Designing an antibody Fv against holo-[acyl-carrier-protein] synthase

The target is holo-[acyl-carrier-protein] synthase from Bacillota, the enzyme that attaches phosphopantetheine to acyl carrier protein. The site spans several helices and a glycine-rich loop, mixing arginines with hydrophobic side chains.

Target sequence: MSILGCGVDIVETERIAKAVARTRFQERVFSQAEREQLAGKGTQSWAGRFAAKEAVMKAIGTGWSRGVGFGQIEILTLETGRPIVKLSGTALEISRTLGVKEIFVSISHSRDYAVAFAVAVGEEM

Starting Fv: VH: QVQLLQGGAGLLKPSETLSLTCAVYGGSFDVQKWSWIRQPPGKGLEWIGEINFFELTTYNPSLESRISISVDTSKNQVFLRVRFVTAADTAVYFCSGIVGDDDNGENIEIWGQGTMVTVSS VL: DIVMTQSPLSLPVTPGEPASISCRSSQSLLNRNGFLSLVWYLQKPGQAPHLLIYLGSNRASGVPGRFSGSGSGTDFTLKISRVEVEDVGVYYCMQLLEYPRTFGQGTKLEIK

Backbone model:
Amino acid sequence: MSILGCGVDIVETERIAKAVARTRFQERVFSQAEREQLAGKGTQSWAGRFAAKEAVMKAIGTGWSRGVGFGQIEILTLETGRPIVKLSGTALEISRTLGVKEIFVSISHSRDYAVAFAVAVGEEM
Amino acid sequence: QVQLLQGGAGLLKPSETLSLTCAVYGGSFDVQKWSWIRQPPGKGLEWIGEINFFELTTYNPSLESRISISVDTSKNQVFLRVRFVTAADTAVYFCSGIVGDDDNGENIEIWGQGTMVTVSS
Amino acid sequence: DIVMTQSPLSLPVTPGEPASISCRSSQSLLNRNGFLSLVWYLQKPGQAPHLLIYLGSNRASGVPGRFSGSGSGTDFTLKISRVEVEDVGVYYCMQLLEYPRTFGQGTKLEIK
């Protein structure tokens, strides 16, 4: 088991607040399960989830690529508050090509910023 | 199904301001990133700039002093303005956008039809 | 700025035969995960460009399987295994590593 990639992202909470006000942005970026978990939560929580998706895209090496959309990277929290990562579609296919077995995410935020860090682990292919 | 439709004036005199629009139709989408690209007659493509869904702009340094890109997210429209045009700005201007496929969440890239802009000498 | 250089600039082909288009960058486009920050477009006559290949080798949705992309850090190739009449047009590579985004000069593929 080795680290196959990592990524970090920081986002201004105000930019997320403006974007989340648009229903279509919410639906395009967040899964129904994510939106249910974020319902009623402050902007920092939405920003943290978004930053985590970006960090995961960087960890698997796609970043802002054609083919990989935000909906293919689902970040959910367990009842303990621990975030977990689920991949689908092209994002999942790319992770399997890299030999990724698990992706770990850590999220932190303040009033003005959210940051997330992602580590992809597995076996080199 | 999802298409970008371009609009704006195509014939200008030197020193005027070029104004172009581009809008999404054929679906309800939040465009993740808008880009403007131009192509002088018989020549290759030149990237002008882009604006993302946070309204952050990035411009080609060669044009940065004269251009602005803005977006109206409520209407899913993007705008390009080029000030102080010269004959060198004569080109077909394209917009492009990155949108999500409704069925699978895949990012796809779509382009407008292009607008021919002629700046008289 | 990253300079993108295509060859050949003109490529006459006979339908049914393979075609190969080269693109070269002034610096490496390879990221740490082994993907190329490179896309390929086709601009058919009288049309806007449309995306063929992203990340150097991934076909965009709806692109026929006869198109493939490959490359190493600074040298990239677009291949068409069997050219069809509808493949005529100008092919462009573009780098996505840095701003400003830059295109190659284009390769005009035409039926001889």

All structures and binding effects described here are predicted by a model, and none is an experimental result. Antibody residues carry H: (heavy) or L: (light), target residues have no prefix, and numbering is sequential along each chain. Each step edits the incumbent, the best design so far.

Step 1. What does L:L55→P do in CDR-L2?

Result: It is predicted to be strongly damaging. Leucine rests against T62 and S65, whereas with proline the antibody cannot be placed reliably. Proline may distort the loop as well as removing those contacts.

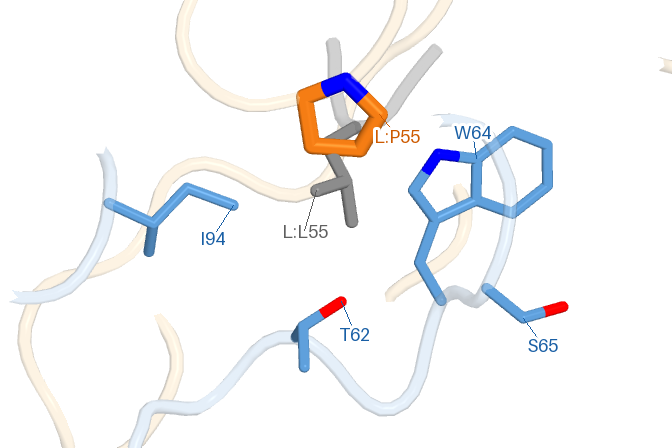
L:L55→P near T62, W64 and S65, with the old side chain gray, the new one orange and target residues blue. In every panel, a dashed line is a polar contact in that particular model; the description keeps to bonds found in a majority of the models.

Step 2. How does H:F29→W fare in CDR-H1?

Result: The edit is predicted to be tolerated. Phenylalanine only grazes R24, while the larger tryptophan lies against R28, and L:L96 gains contact with R66. These additions bring no clear benefit, so the incumbent stays.

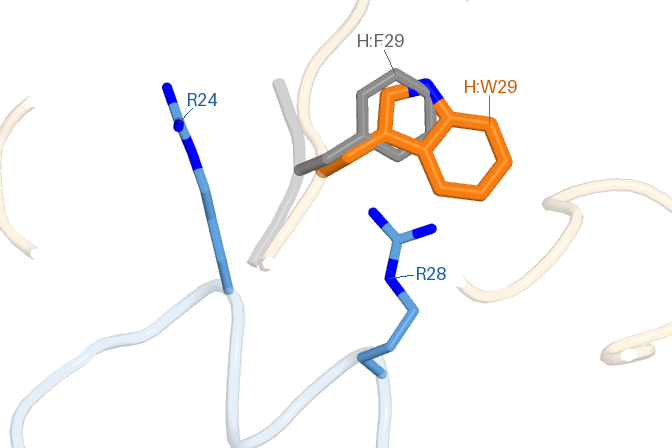
H:F29→W beside R24 and R28.

Step 3. What follows from H:F54→M in CDR-H2?

Result: Methionine is predicted to be damaging. Phenylalanine sits among R15, I16, A19 and F50, but methionine keeps only R15, adding a backbone hydrogen bond there. Neighbouring H:F53 trades F70 for A19. A flexible chain probably fills this largely hydrophobic patch less well than a ring.

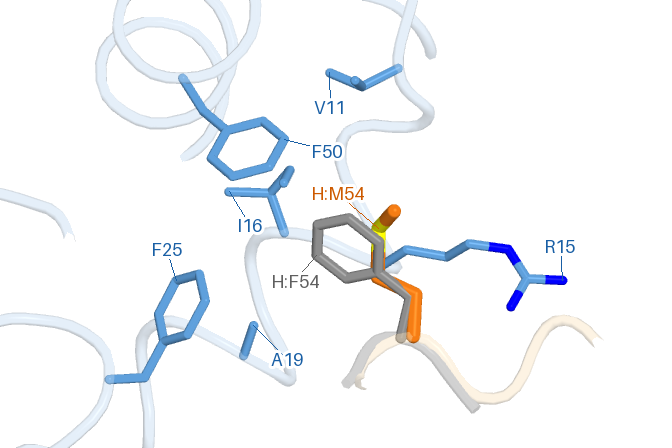
H:F54→M with R15, I16, A19 and F50.

Step 4. What is the effect of L:N58→Y in CDR-L2?

Result: It is predicted to be advantageous, and this design becomes the incumbent. Asparagine has no lasting target contact, whereas tyrosine reaches I94, plausibly covering hydrophobic surface. Elsewhere, W64 gains a hydrogen bond from H:Q32 and packing from H:K33 and H:I98, which may also help. H:E109 stops packing against R66, and L:N33 loses its hydrogen bond to the A59 backbone.

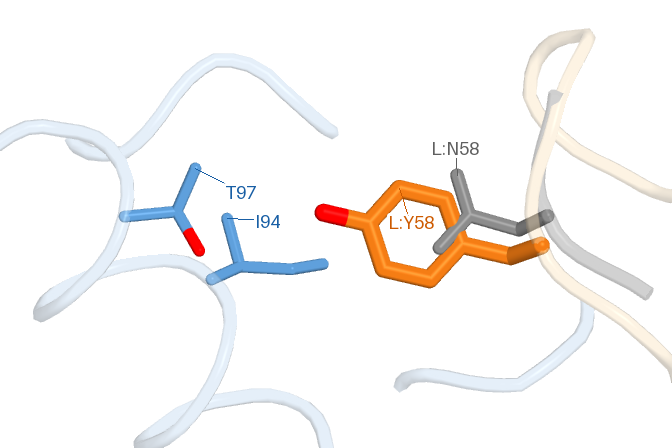
L:N58→Y next to I94 and T97.

Step 5. How does the new incumbent respond to H:F54→Y?

Result: The added hydroxyl is predicted to be strongly damaging. The ring keeps F50 but exchanges packing against R15 and I16 for V11 and E54. It gains a hydrogen bond to E54 and a backbone one to R15, while H:F53 loses F70 and H:L56 loses R15. Accommodating a polar group seems to pull the loop from its preferred seat.

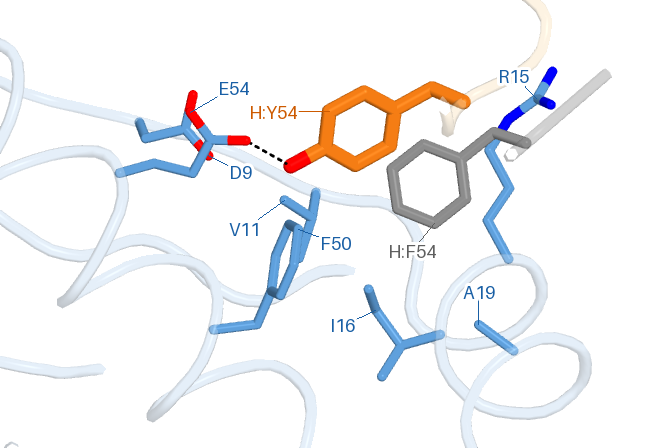
H:F54→Y among V11, R15, I16, F50 and E54.

Step 6. What happens with H:S28→T in CDR-H1?

Result: Threonine is predicted to be tolerated, but is not kept. Serine's backbone hydrogen bond to R28 gives way to glancing contact with R24 and R28, and H:E109 regains packing against R66. That hydrogen bond appears dispensable.

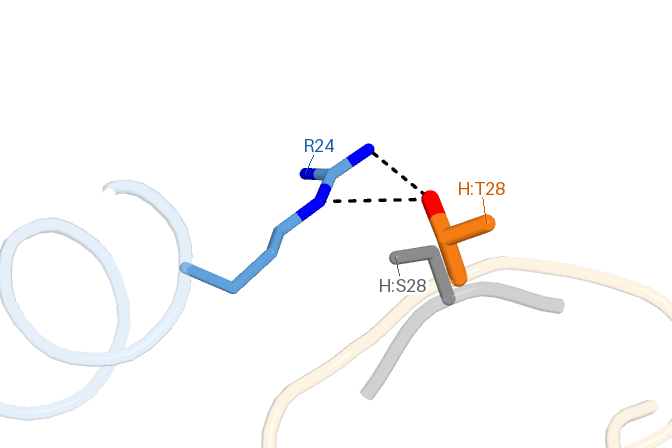
H:S28→T beside R24.

Step 7. How does H:F29→H compare with the incumbent?

Result: This edit is predicted to be damaging. Phenylalanine now leans on R28, whereas histidine only brushes R24 and R28, and L:F35 loses T62. A smaller, more polar ring may support CDR-H1 less well.

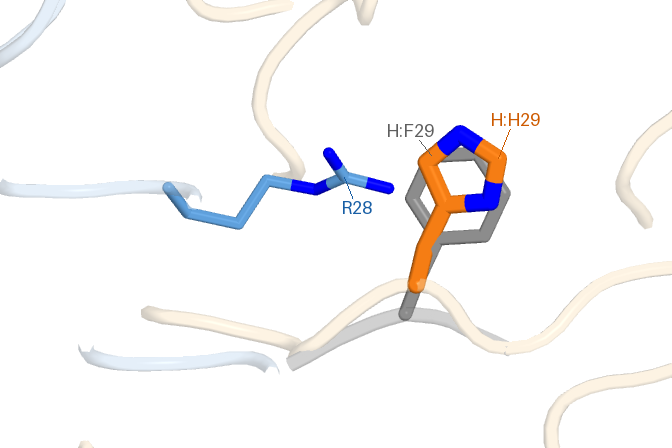
H:F29→H near R28.

Step 8. What does L:F35→L do in CDR-L1?

Result: Leucine is predicted to be advantageous and joins L:Y58 in the incumbent. It keeps phenylalanine's contacts with G61, T62 and I94 but gives up L98. L:N33 recovers its bond to the A59 backbone and meets I60, while L:Y41 hydrogen-bonds to R66. The smaller hydrophobic side chain may let the light chain settle closer.

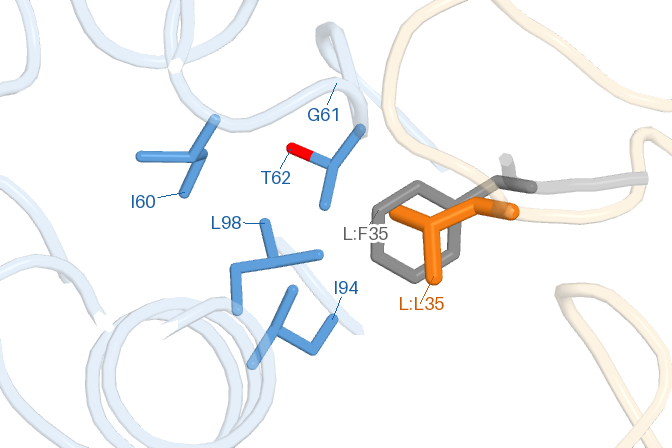
L:F35→L with I60, G61, T62, I94 and L98.

Step 9. With L:L35 in place, how does H:F54→Y fare?

Result: It is predicted to be damaging here too. Of phenylalanine's partners V11, R15, I16 and F50, tyrosine retains only V11, and it packs against and hydrogen-bonds to D9. H:F53 again loses F70. In both settings the hydroxyl finds an acidic partner, apparently at the expense of the original packing.

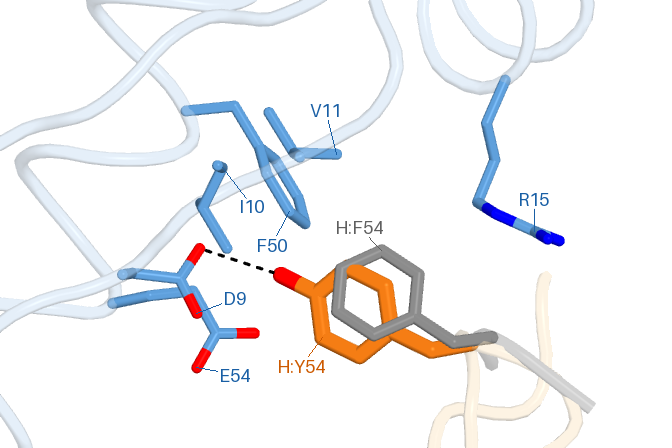
H:F54→Y near D9, V11, R15 and F50, with the old binder laid onto the new pose.

Step 10. What comes of H:D101→G in CDR-H3?

Result: Glycine is predicted to be strongly damaging. Direct contacts do not explain this, since aspartate has no stable partner on the target and glycine merely skims R28. However, H:G100 loses its backbone bond to R28, and H:N107 loses its bond to the S65 backbone and its packing against R66. Aspartate may help hold the loop's shape.

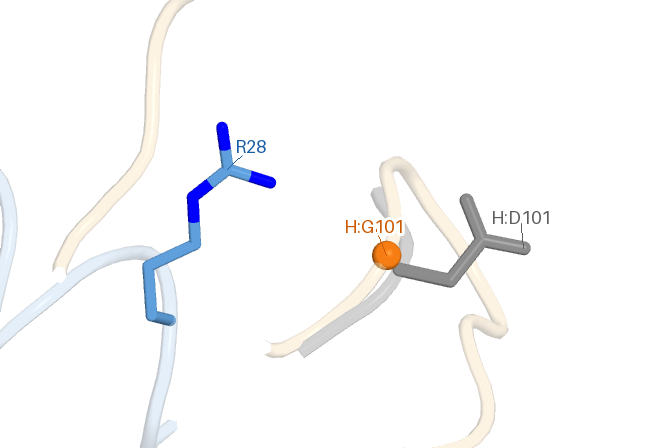
H:D101→G near R28.

Step 11. What about H:G100→P, one position earlier?

Result: Proline is predicted to be tolerated, leaving the incumbent unchanged. Ring packing against R28 replaces glycine's backbone hydrogen bond to it, and L:L35 gains L98. These contacts may offset losses elsewhere, including the hydrogen bonds from H:Q32 to W64 and L:Y54 to T90.

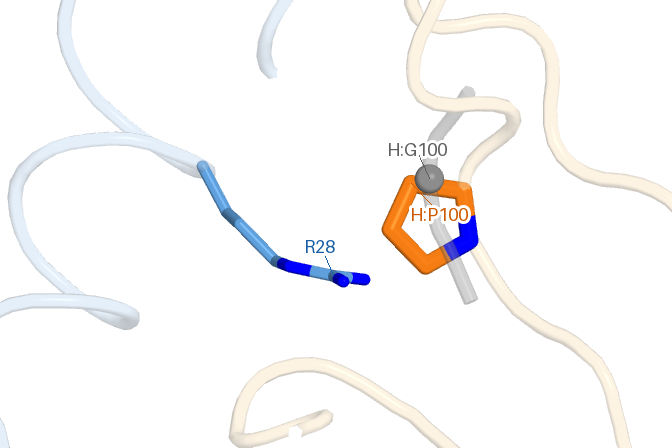
H:G100→P beside R28.

Step 12. What does the framework edit L:Y54→G do?

Result: Removing this side chain is predicted to be strongly damaging. Tyrosine lies against R66, G67 and T90 and hydrogen-bonds to T90, while glycine yields no trustworthy model of the complex. The ring probably acts as a platform spanning the target's loop and helix.

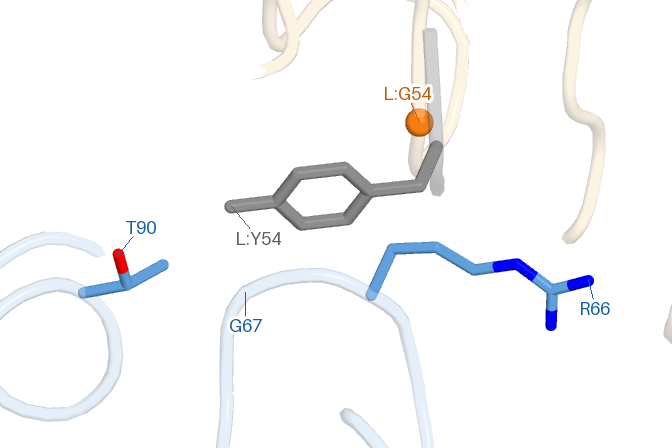
L:Y54→G with R66, G67 and T90.

Step 13. How does H:F54→V turn out?

Result: It is predicted to be strongly damaging. Valine touches R15 but loses V11, I16 and F50, and H:Q32 loses its bond to W64 and its packing against F70. Hydrophobicity seems insufficient without the ring's reach.

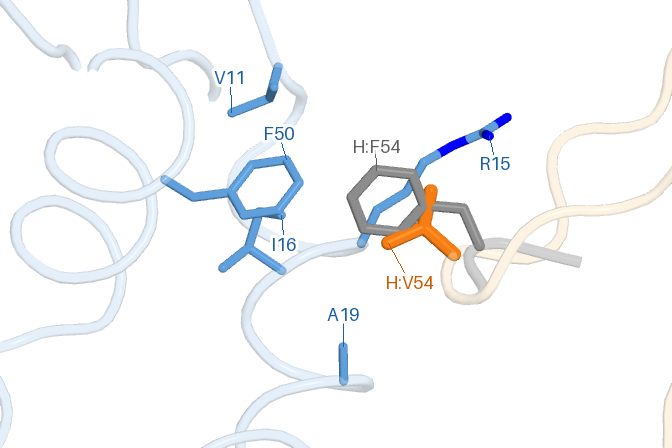
H:F54→V among V11, R15, I16 and F50.

Step 14. What is the effect of H:I98→E in CDR-H3?

Result: Glutamate is predicted to be damaging. Isoleucine's packing against W64 and R66 is replaced by a salt bridge to R66 and a backbone hydrogen bond to R28. Other residues also gain bonds to R28, but H:Q32 and H:K33 come away from W64. The polar gains apparently cannot repay the lost packing around this tryptophan.

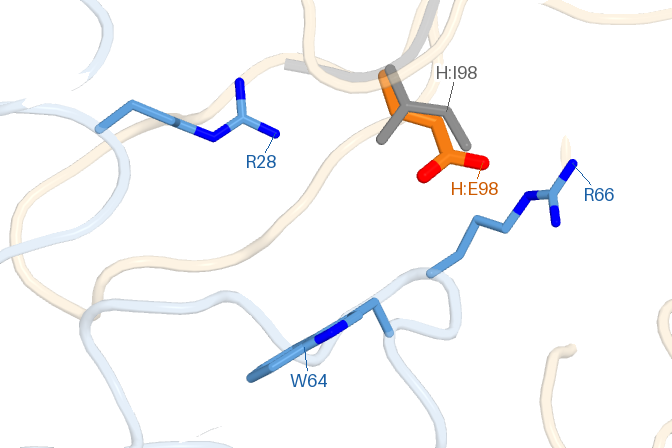
H:I98→E with R28, W64 and R66.

Step 15. What follows from H:F29→K?

Result: Lysine is predicted to be strongly damaging. Direct contact changes little, as phenylalanine grazes R24 and R28 in this incumbent and lysine grazes R24. Yet H:Q32 and H:K33 lose W64. With tryptophan tolerated and histidine damaging, this suggests that a large hydrophobic ring here braces CDR-H1.

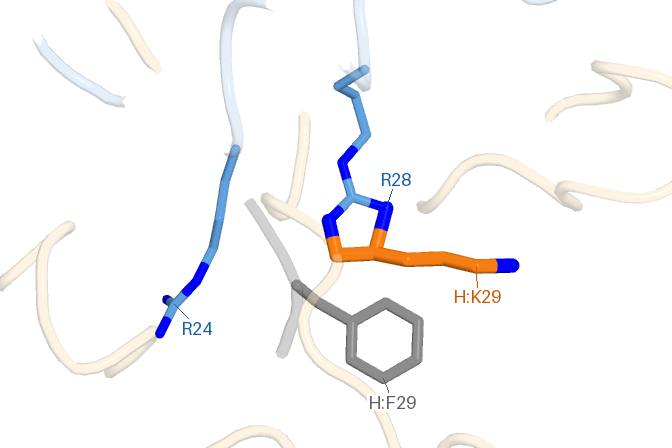
H:F29→K near R24 and R28.

Step 16. How does L:Y54→V fare?

Result: The edit is predicted to be strongly damaging. Valine keeps R66 but loses G67 and T90, including the hydrogen bond. Heavy-chain contacts shift too, with H:Q32 bonding to R28 instead of W64. Like glycine, valine seems too short to span this surface.

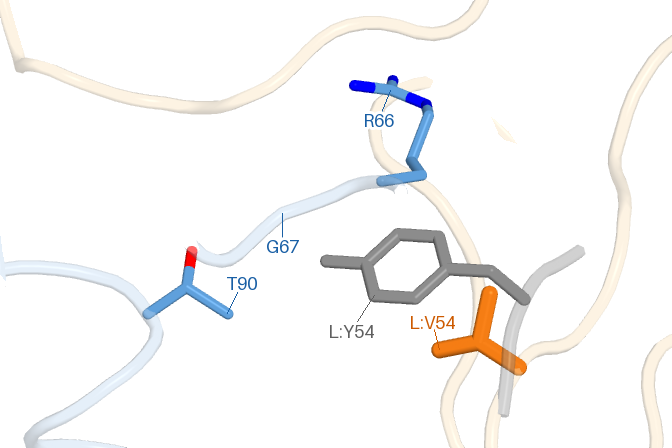
L:Y54→V beside R66, G67 and T90.

The best design overall carries L:N58→Y + L:F35→L, a pair predicted to be strongly advantageous relative to the start, and its interface is modelled with confidence.

Final Fv: VH: QVQLLQGGAGLLKPSETLSLTCAVYGGSFDVQKWSWIRQPPGKGLEWIGEINFFELTTYNPSLESRISISVDTSKNQVFLRVRFVTAADTAVYFCSGIVGDDDNGENIEIWGQGTMVTVSS VL: DIVMTQSPLSLPVTPGEPASISCRSSQSLLNRNGLLSLVWYLQKPGQAPHLLIYLGSYRASGVPGRFSGSGSGTDFTLKISRVEVEDVGVYYCMQLLEYPRTFGQGTKLEIK

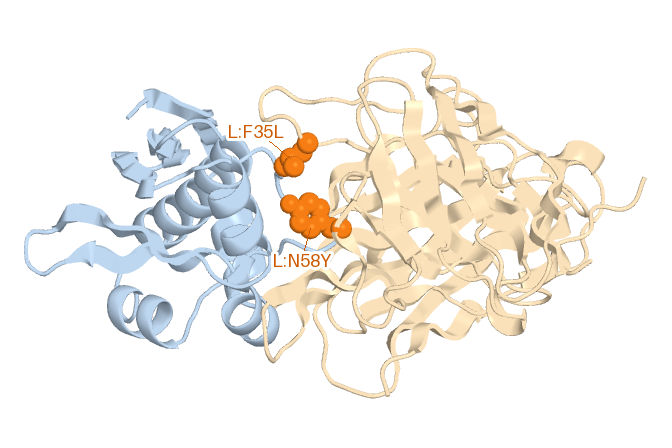
The whole final complex, with the target pale blue, the binder pale orange and the side chains from L:N58→Y + L:F35→L as orange spheres.

On the heavy chain, the predictions favor phenylalanine at H:54 against V11, R15, I16 and F50, beside H:F53 on F25, F50 and F70. They also favor hydrophobic H:I98 joining H:Q32 and H:K33 around W64. A large hydrophobic ring at H:29 and aspartate at H:101 are preferred, probably for loop support. H:D30, H:D102 and H:E109 pair with target arginines, and H:N107 bonds to the glycine-rich loop, though no step tests them.

On the light chain, the predictions favor tyrosine at L:54 across R66, G67 and T90, tyrosine at L:58 against T90, E93 and I94, and leucine over phenylalanine at L:35. They argue against shrinking L:Y54 or H:F54, placing proline at L:55 or glycine at H:101, putting a polar side chain at H:29, and trading hydrophobic packing at H:54 or H:98 for a hydrogen bond or salt bridge.